The starting design was a 92-residue helical minibinder set against a largely helical surface of its target, a bacterial Fic family protein. All structures and binding outcomes here were computed, and none came from an experiment.

Target sequence: MREIIYITPEQAKVTHAKTIEYSGGGTLEELDFGRLQSVLYNIQNDDWYPTFVDKLTHLFFCTCQFHCFADGNKRLAITLSTLFLLQNGYLGIAQNFLARWK

Starting binder: NSELIEELDELEEEEEEEEEDDDDDDSTEKKLRKAFMKFLREILKNANGGSPREVFEKLMKLFFKFLRVLTKEEEEISESFRQFLFDLVLGQ

On the binder's second helix, Leu32, Phe36 and Leu40 lay along the target stretch from Val53 to Phe61. The third helix placed Phe63 among the target's Phe60, Ile78, Ser81 and Leu85, and the following loop paired Glu73 with target Lys74. From the fourth helix, Phe81 and Phe84 met the region around target Tyr22. This design was the first running best, and each step mutated whichever design then held that place.

## Step 1: Met37, Leu70 and Glu74

M37K+L70I+E74P was predicted to be tolerated, with no clear gain, so the starting design stayed. Binder Lys37 kept methionine's packing and added a salt bridge to target Asp54. Ile70 reached the target's Phe60 and Gln65 as well as Phe61 and Cys64, while binder position 74 had no stable contact either way. The added contacts did not translate into an advantage.

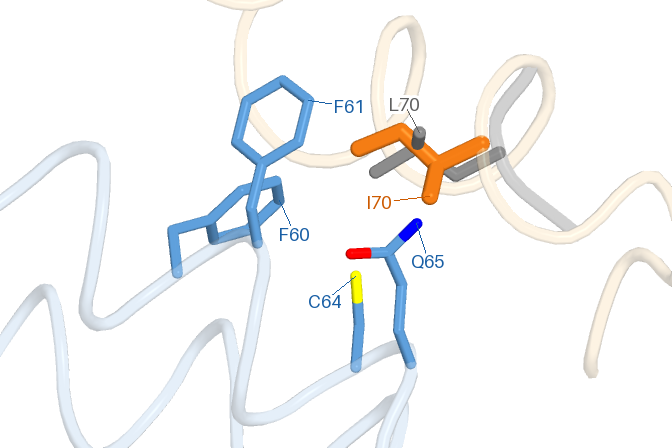
L70I beside target Phe60, Phe61, Cys64 and Gln65, with the old side chain gray, the new one orange and target residues blue. Here and below, any dashes link polar atoms that lie close in one sampled model; the text goes by what most predictions agree on, which may be fewer bonds.

## Step 2: Glu29, Leu85 and Asp87

With E29Q+L85W+D87R, predicted affinity was far lower. Binder residue 29 left target Phe61, and Arg87 only grazed target Tyr22. Trp85 still rested on target Ile78, but the binder's Met60 and Val89 lost their packing. The bulky tryptophan may have disturbed its neighbors, although its effect was not isolated.

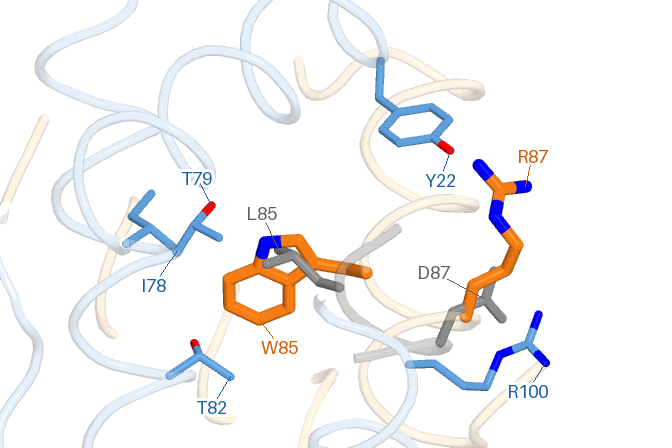
L85W and D87R with target Tyr22, Ile78, Thr79, Thr82 and Arg100.

## Step 3: Leu70 and Glu75

L70I+E75F left predicted affinity about the same and was not kept. Binder Ile70 again widened its reach. In the loop, Phe75 lay against the target's Lys74, Arg75 and Ile78, where glutamate had only brushed the basic pair. A ring can cover the carbon stems of lysine and arginine, though here that may merely have offset lost charge attraction.

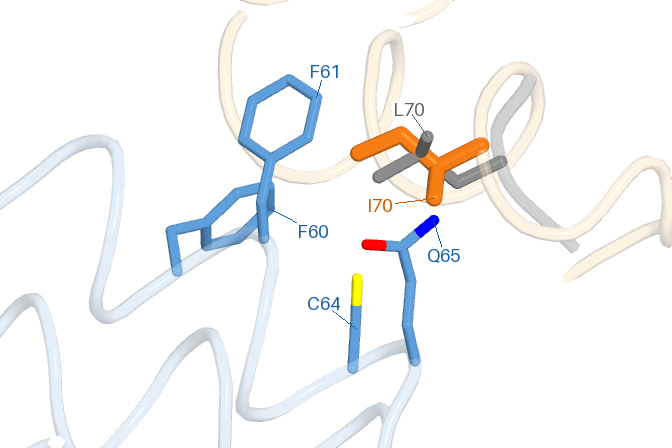
L70I among the target's Phe60, Phe61, Cys64 and Gln65.

## Step 4: Phe36 and Phe81

F36D+F81M was predicted to be severely damaging, and the binder could not be placed reliably. Its Phe36 had covered target Thr57, Phe60 and Phe61, while its Phe81 had rested on target Ser23 and Arg75. Burying a charged aspartate beside aromatic rings was probably costly, but the methionine may have contributed too.

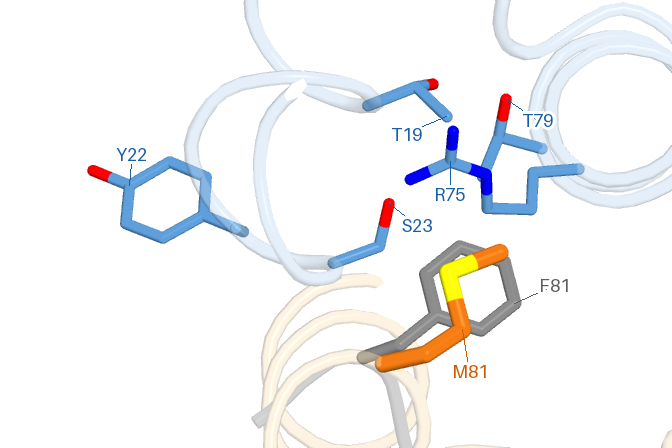
F81M near target Thr19, Tyr22, Ser23, Arg75 and Thr79.

## Step 5: Phe56, Phe63 and Leu85

Predicted affinity was much lower for F56W+F63V+L85K, which yielded no trustworthy bound structure. Binder Phe56 had been peripheral, but Phe63 and Leu85 had both met target Ile78. Valine plausibly left a cavity where the ring had been, and lysine would have brought charge to a nonpolar patch.

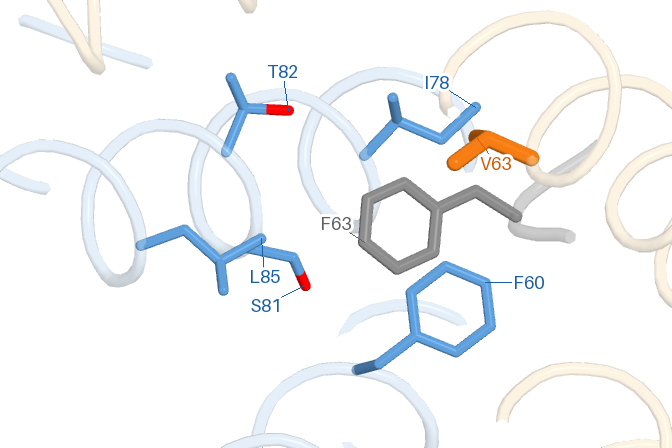
F63V laid onto the earlier design's pose, with target Phe60, Ile78, Ser81 and Leu85.

## Step 6: Arg33, Met37 and Phe81

R33H+M37R+F81K was predicted to be highly damaging. Binder Arg37 formed a salt bridge with target Asp54, but His33 lacked arginine's hydrogen bond to target His58. Lys81 found no lasting partner, and binder residues 80 and 81 both lost their hydrogen bonds to the backbone of target Tyr22. The phenylalanine ring may have held that segment in position for bonding.

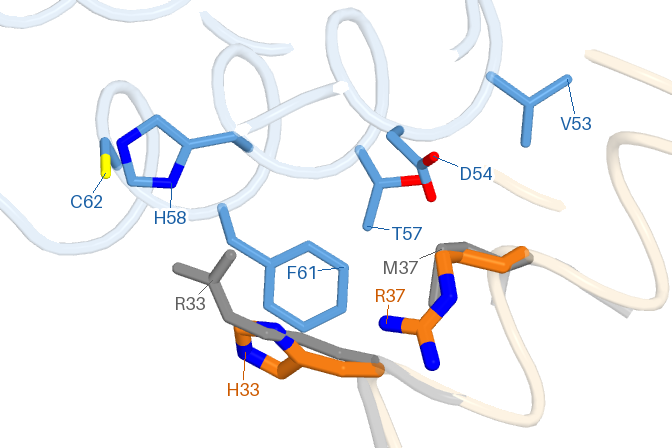
M37R and R33H facing target Val53, Asp54, Thr57, His58 and Phe61.

## Step 7: Arg33 and Phe84

After R33I+F84A, predicted affinity was far lower and the binder's placement was uncertain. Isoleucine could not supply the side-chain hydrogen bond to target His58. Alanine removed a ring that had touched the target's Tyr22, Thr79 and Trp101. Either loss could have mattered.

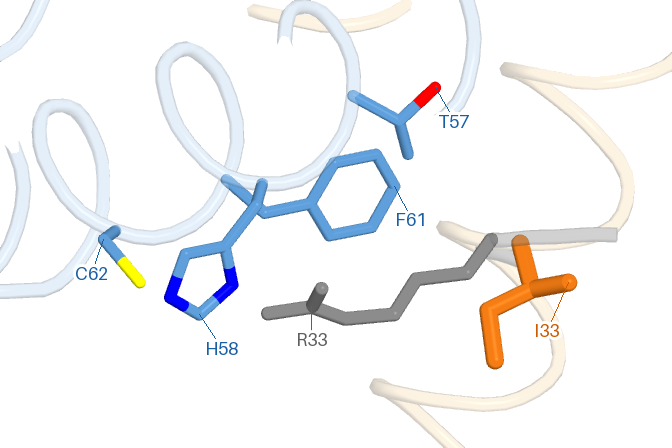
R33I overlaid on the earlier design's pose, near target Thr57, His58 and Phe61.

## Step 8: Ala47 and Pro52

A47R+P52K was predicted to be advantageous and became the running best. The old residues had made little or no contact, whereas Arg47 leaned on target Tyr90 and Lys52 on target Leu91. Binder Leu88 also picked up target Leu83. Long side chains probably suited this edge because their stems could reach the target loop while their charges stayed in water.

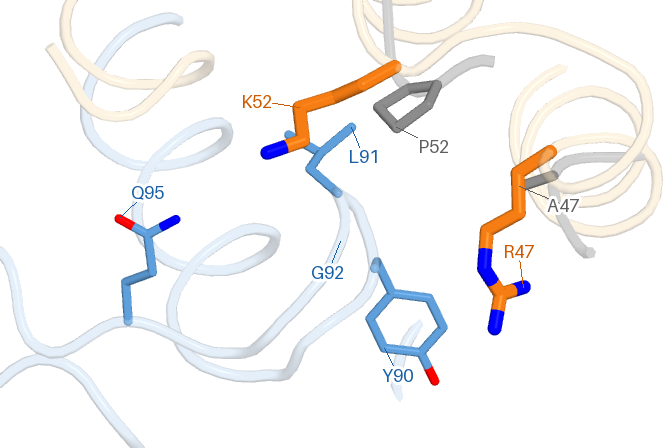
P52K and A47R beside target Tyr90, Leu91, Gly92 and Gln95.

## Step 9: Arg33, Glu73 and Ser78

R33W+E73W+S78D gave much lower predicted affinity than the new running best, with no dependable pose. The tryptophans replaced a hydrogen-bonding partner of target His58 and a salt-bridge partner of target Lys74, while binder Ser78 had only skimmed the surface. Trading matched polar groups for bulk was a plausible cause.

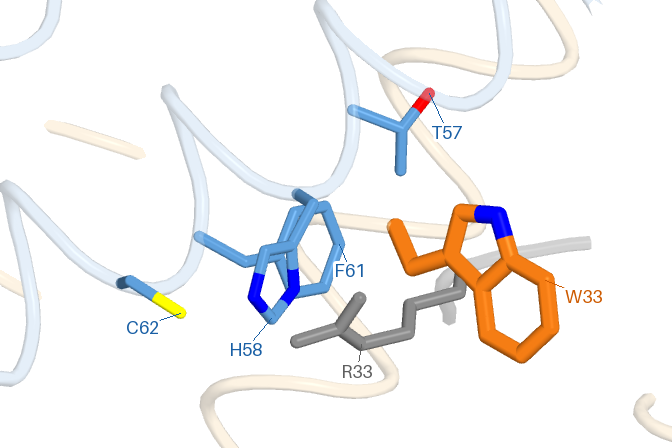
R33W placed on the earlier design's pose, with target Thr57, His58 and Phe61.

## Step 10: Phe36 and Phe84

F36L+F84L was predicted to be damaging. Binder Leu36 touched target Leu56 and Thr57 but no longer Phe60 or Phe61. Binder Leu84 kept target Tyr22 and Trp101 while losing Lys18 and Thr79. Both sites remained nonpolar, which suggested that size or shape mattered at one of them at least.

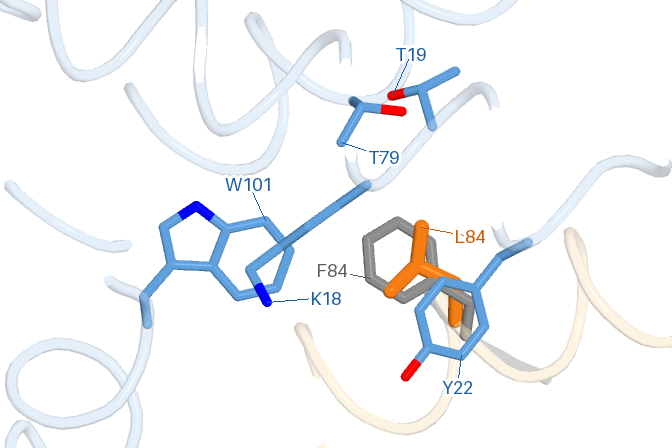
F84L among target Lys18, Thr19, Tyr22, Thr79 and Trp101.

## Step 11: Leu67 and Leu85

Predicted affinity was lower with L67I+L85A. Binder Ile67 added target Phe60 and Cys64 to its contacts, but Ala85 fell short of target Ile78, and nearby binder Leu88 lost target Leu83 and Leu86. Looser packing along the fourth helix seemed to outweigh any gain on the third.

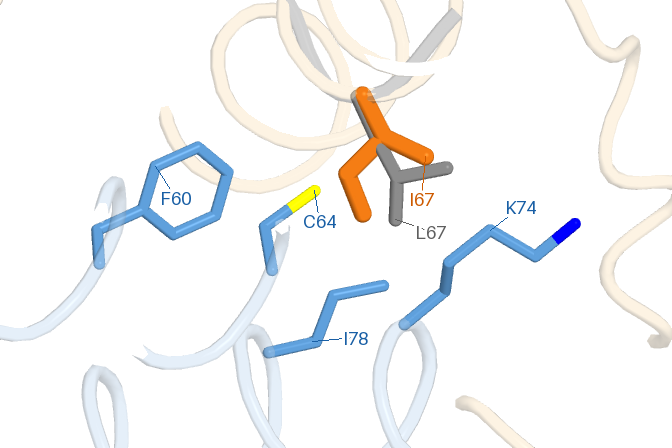
L67I with target Phe60, Cys64, Lys74 and Ile78.

## Step 12: Met37, Leu70 and Glu75

M37K+L70I+E75F gave higher predicted affinity, and all three mutations were carried forward. Lys37 paired with target Asp54, and Ile70 added target Phe60. Phe75 gave up a salt bridge to target Arg75 and instead lay across the target's Lys74, Arg75 and Ile78. Each mutation had appeared in a neutral set in step 1 or 3, so the benefit may have depended on combining them or on the changed background.

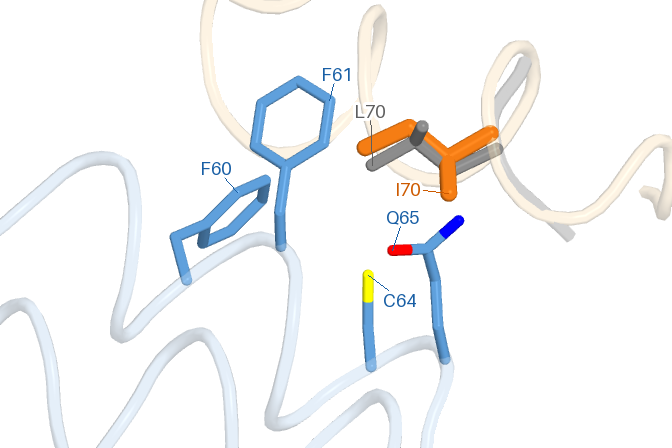
L70I next to target Phe60, Phe61, Cys64 and Gln65.

## Step 13: Thr28, Leu67 and Leu88

T28I+L67T+L88I was predicted to be advantageous and took over as the running best. Ile28 met target Phe61, where threonine had made no stable contact. The smaller Thr67 retained only target Cys64 and Lys74, while Ile88 exchanged target Phe97 for Thr82 and Leu83 and kept Trp101.

The binder's first helix also joined in: Glu3 touched target Arg2, and Glu7 formed a salt bridge with that arginine and a hydrogen bond with target Tyr90. The broader footprint may explain the gain, though no single mutation could be credited.

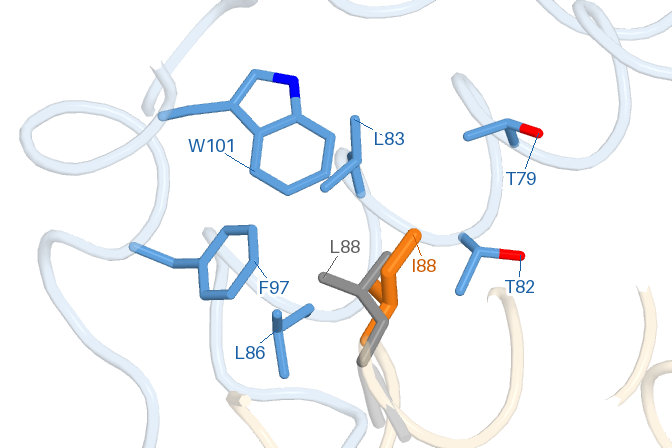
L88I near target Thr82, Leu83, Phe97 and Trp101.

## Step 14: Phe64 and Phe84

For F64L+F84D, predicted affinity was far lower. Binder Leu64 still met target Ile78, but Asp84 lost the ring's contacts with target Lys18, Tyr22, Thr79 and Trp101. The binder shifted, and its first helix let go of target Arg2. A short, charged side chain in an aromatic site was the likelier cause.

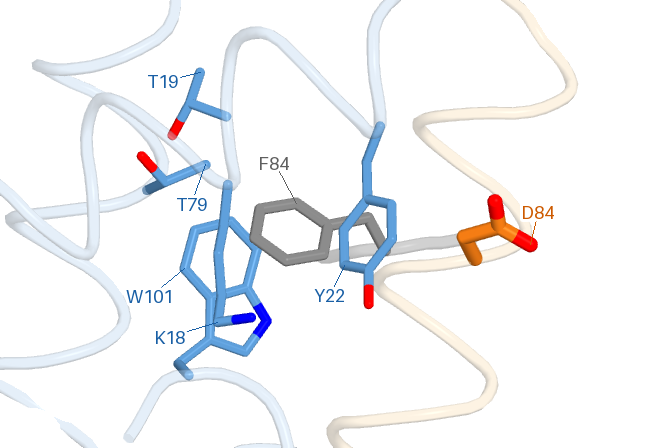
F84D with target Lys18, Tyr22, Thr79 and Trp101.

## Step 15: Phe36 and Leu40

F36L+L40I was predicted to be tolerated, leaving the running best unchanged. Leu36 lost target Phe60, while Ile40 added target Leu85. The hydrogen bonds to the backbone of target Tyr22 also disappeared, so the contacts did not fully explain the even result. It hinted that F84L had been the costlier mutation in step 10, although the backgrounds differed.

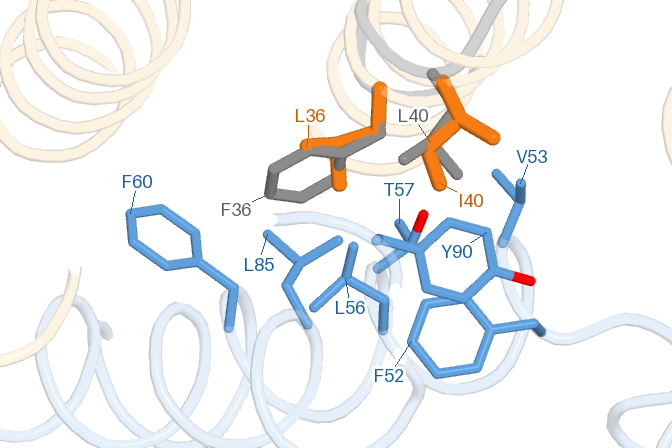
L40I and F36L beside target Phe52, Leu56, Thr57, Phe60, Leu85 and Tyr90.

## Step 16: Glu15 and Glu29

E15L+E29D lowered predicted affinity. Binder position 15 had no stable target contact before or after. The shorter Asp29 bonded to target Gln65 and left His58 and Phe61, which binder Arg33 took up. The first helix lost its contacts with target Arg2 and its hydrogen bond to target Tyr90, a possible source of the cost that could not be traced to either mutation alone.

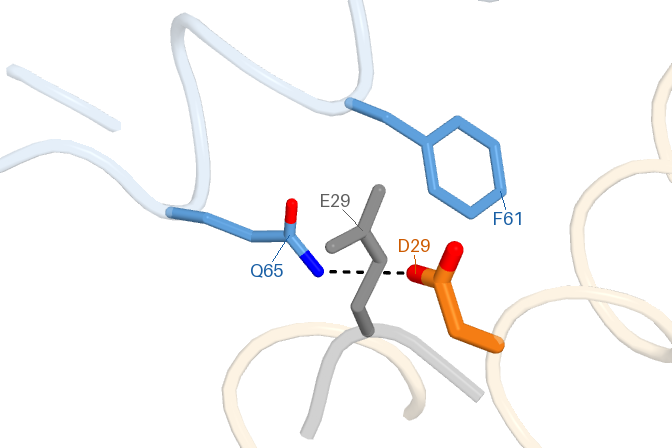
E29D near target Phe61 and Gln65, with the old binder laid onto the new pose.

## Step 17: Glu7, Phe84 and Leu85

E7K+F84Q+L85Q was predicted to be strongly damaging. Reversing the charge at binder position 7 removed its links to target Arg2 and Tyr90. Gln84 held only target Tyr22, and Gln85 traded packing against target Ile78 for hydrogen bonds to target Thr79 and Thr82. Those bonds apparently could not repay the lost salt bridge and nonpolar burial.

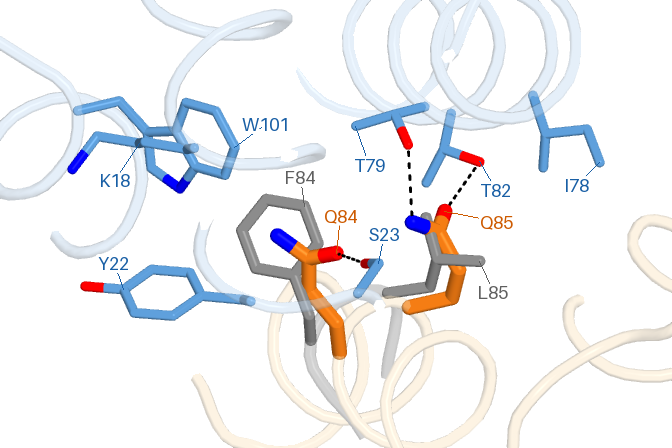
F84Q and L85Q among target Tyr22, Ile78, Thr79, Thr82 and Trp101.

## What the predictions favored

The best design overall came from step 13 and carried T28I+M37K+A47R+P52K+L67T+L70I+E75F+L88I. Its predicted affinity was far higher than that of the start, and its interface was modelled with confidence, although binder Lys37 and Arg47 no longer made steady contacts there.

Final binder: NSELIEELDELEEEEEEEEEDDDDDDSIEKKLRKAFKKFLREILKNRNGGSKREVFEKLMKLFFKFTRVITKEEFEISESFRQFLFDIVLGQ

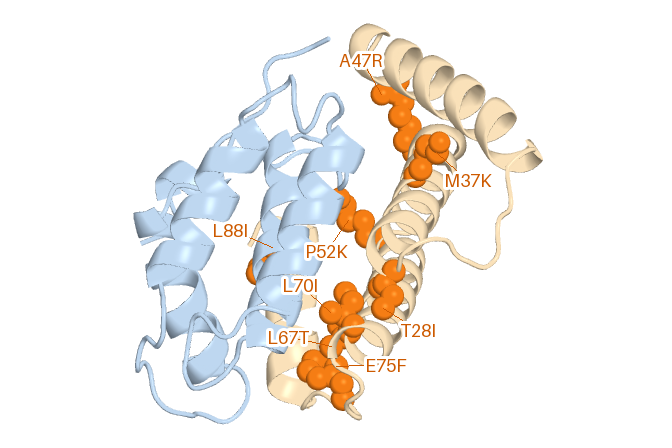
The final complex, with the target pale blue, the binder pale orange and side chains that differ from the start as orange spheres.

The predictions favored a broad nonpolar center. The strongest case was for a large aromatic residue at binder position 84, against target Tyr22 and Trp101. Every variant that replaced binder Phe81, Phe84 or Leu85 fared worse, though always alongside other mutations. Binder Phe63 spanned target Phe60 and Ile78, and position 36 appeared to need a nonpolar side chain but not necessarily a ring.

Around that center, the favored combinations put isoleucine at binder positions 28, 70 and 88, threonine at 67, phenylalanine at 75 and long basic side chains near the target's Tyr90 and Leu91. At the rim they retained glutamates at binder positions 7, 29 and 73, facing target Arg2, His58 and Lys74 respectively.

The changes to avoid, by these predictions, were charged or polar replacements for the central phenylalanines and Leu85, sharp reductions in their size, and mutations that removed the binder's Arg33 or broke its rim salt bridges. A new polar contact did not rescue a design that had also lost its grip around target Tyr22.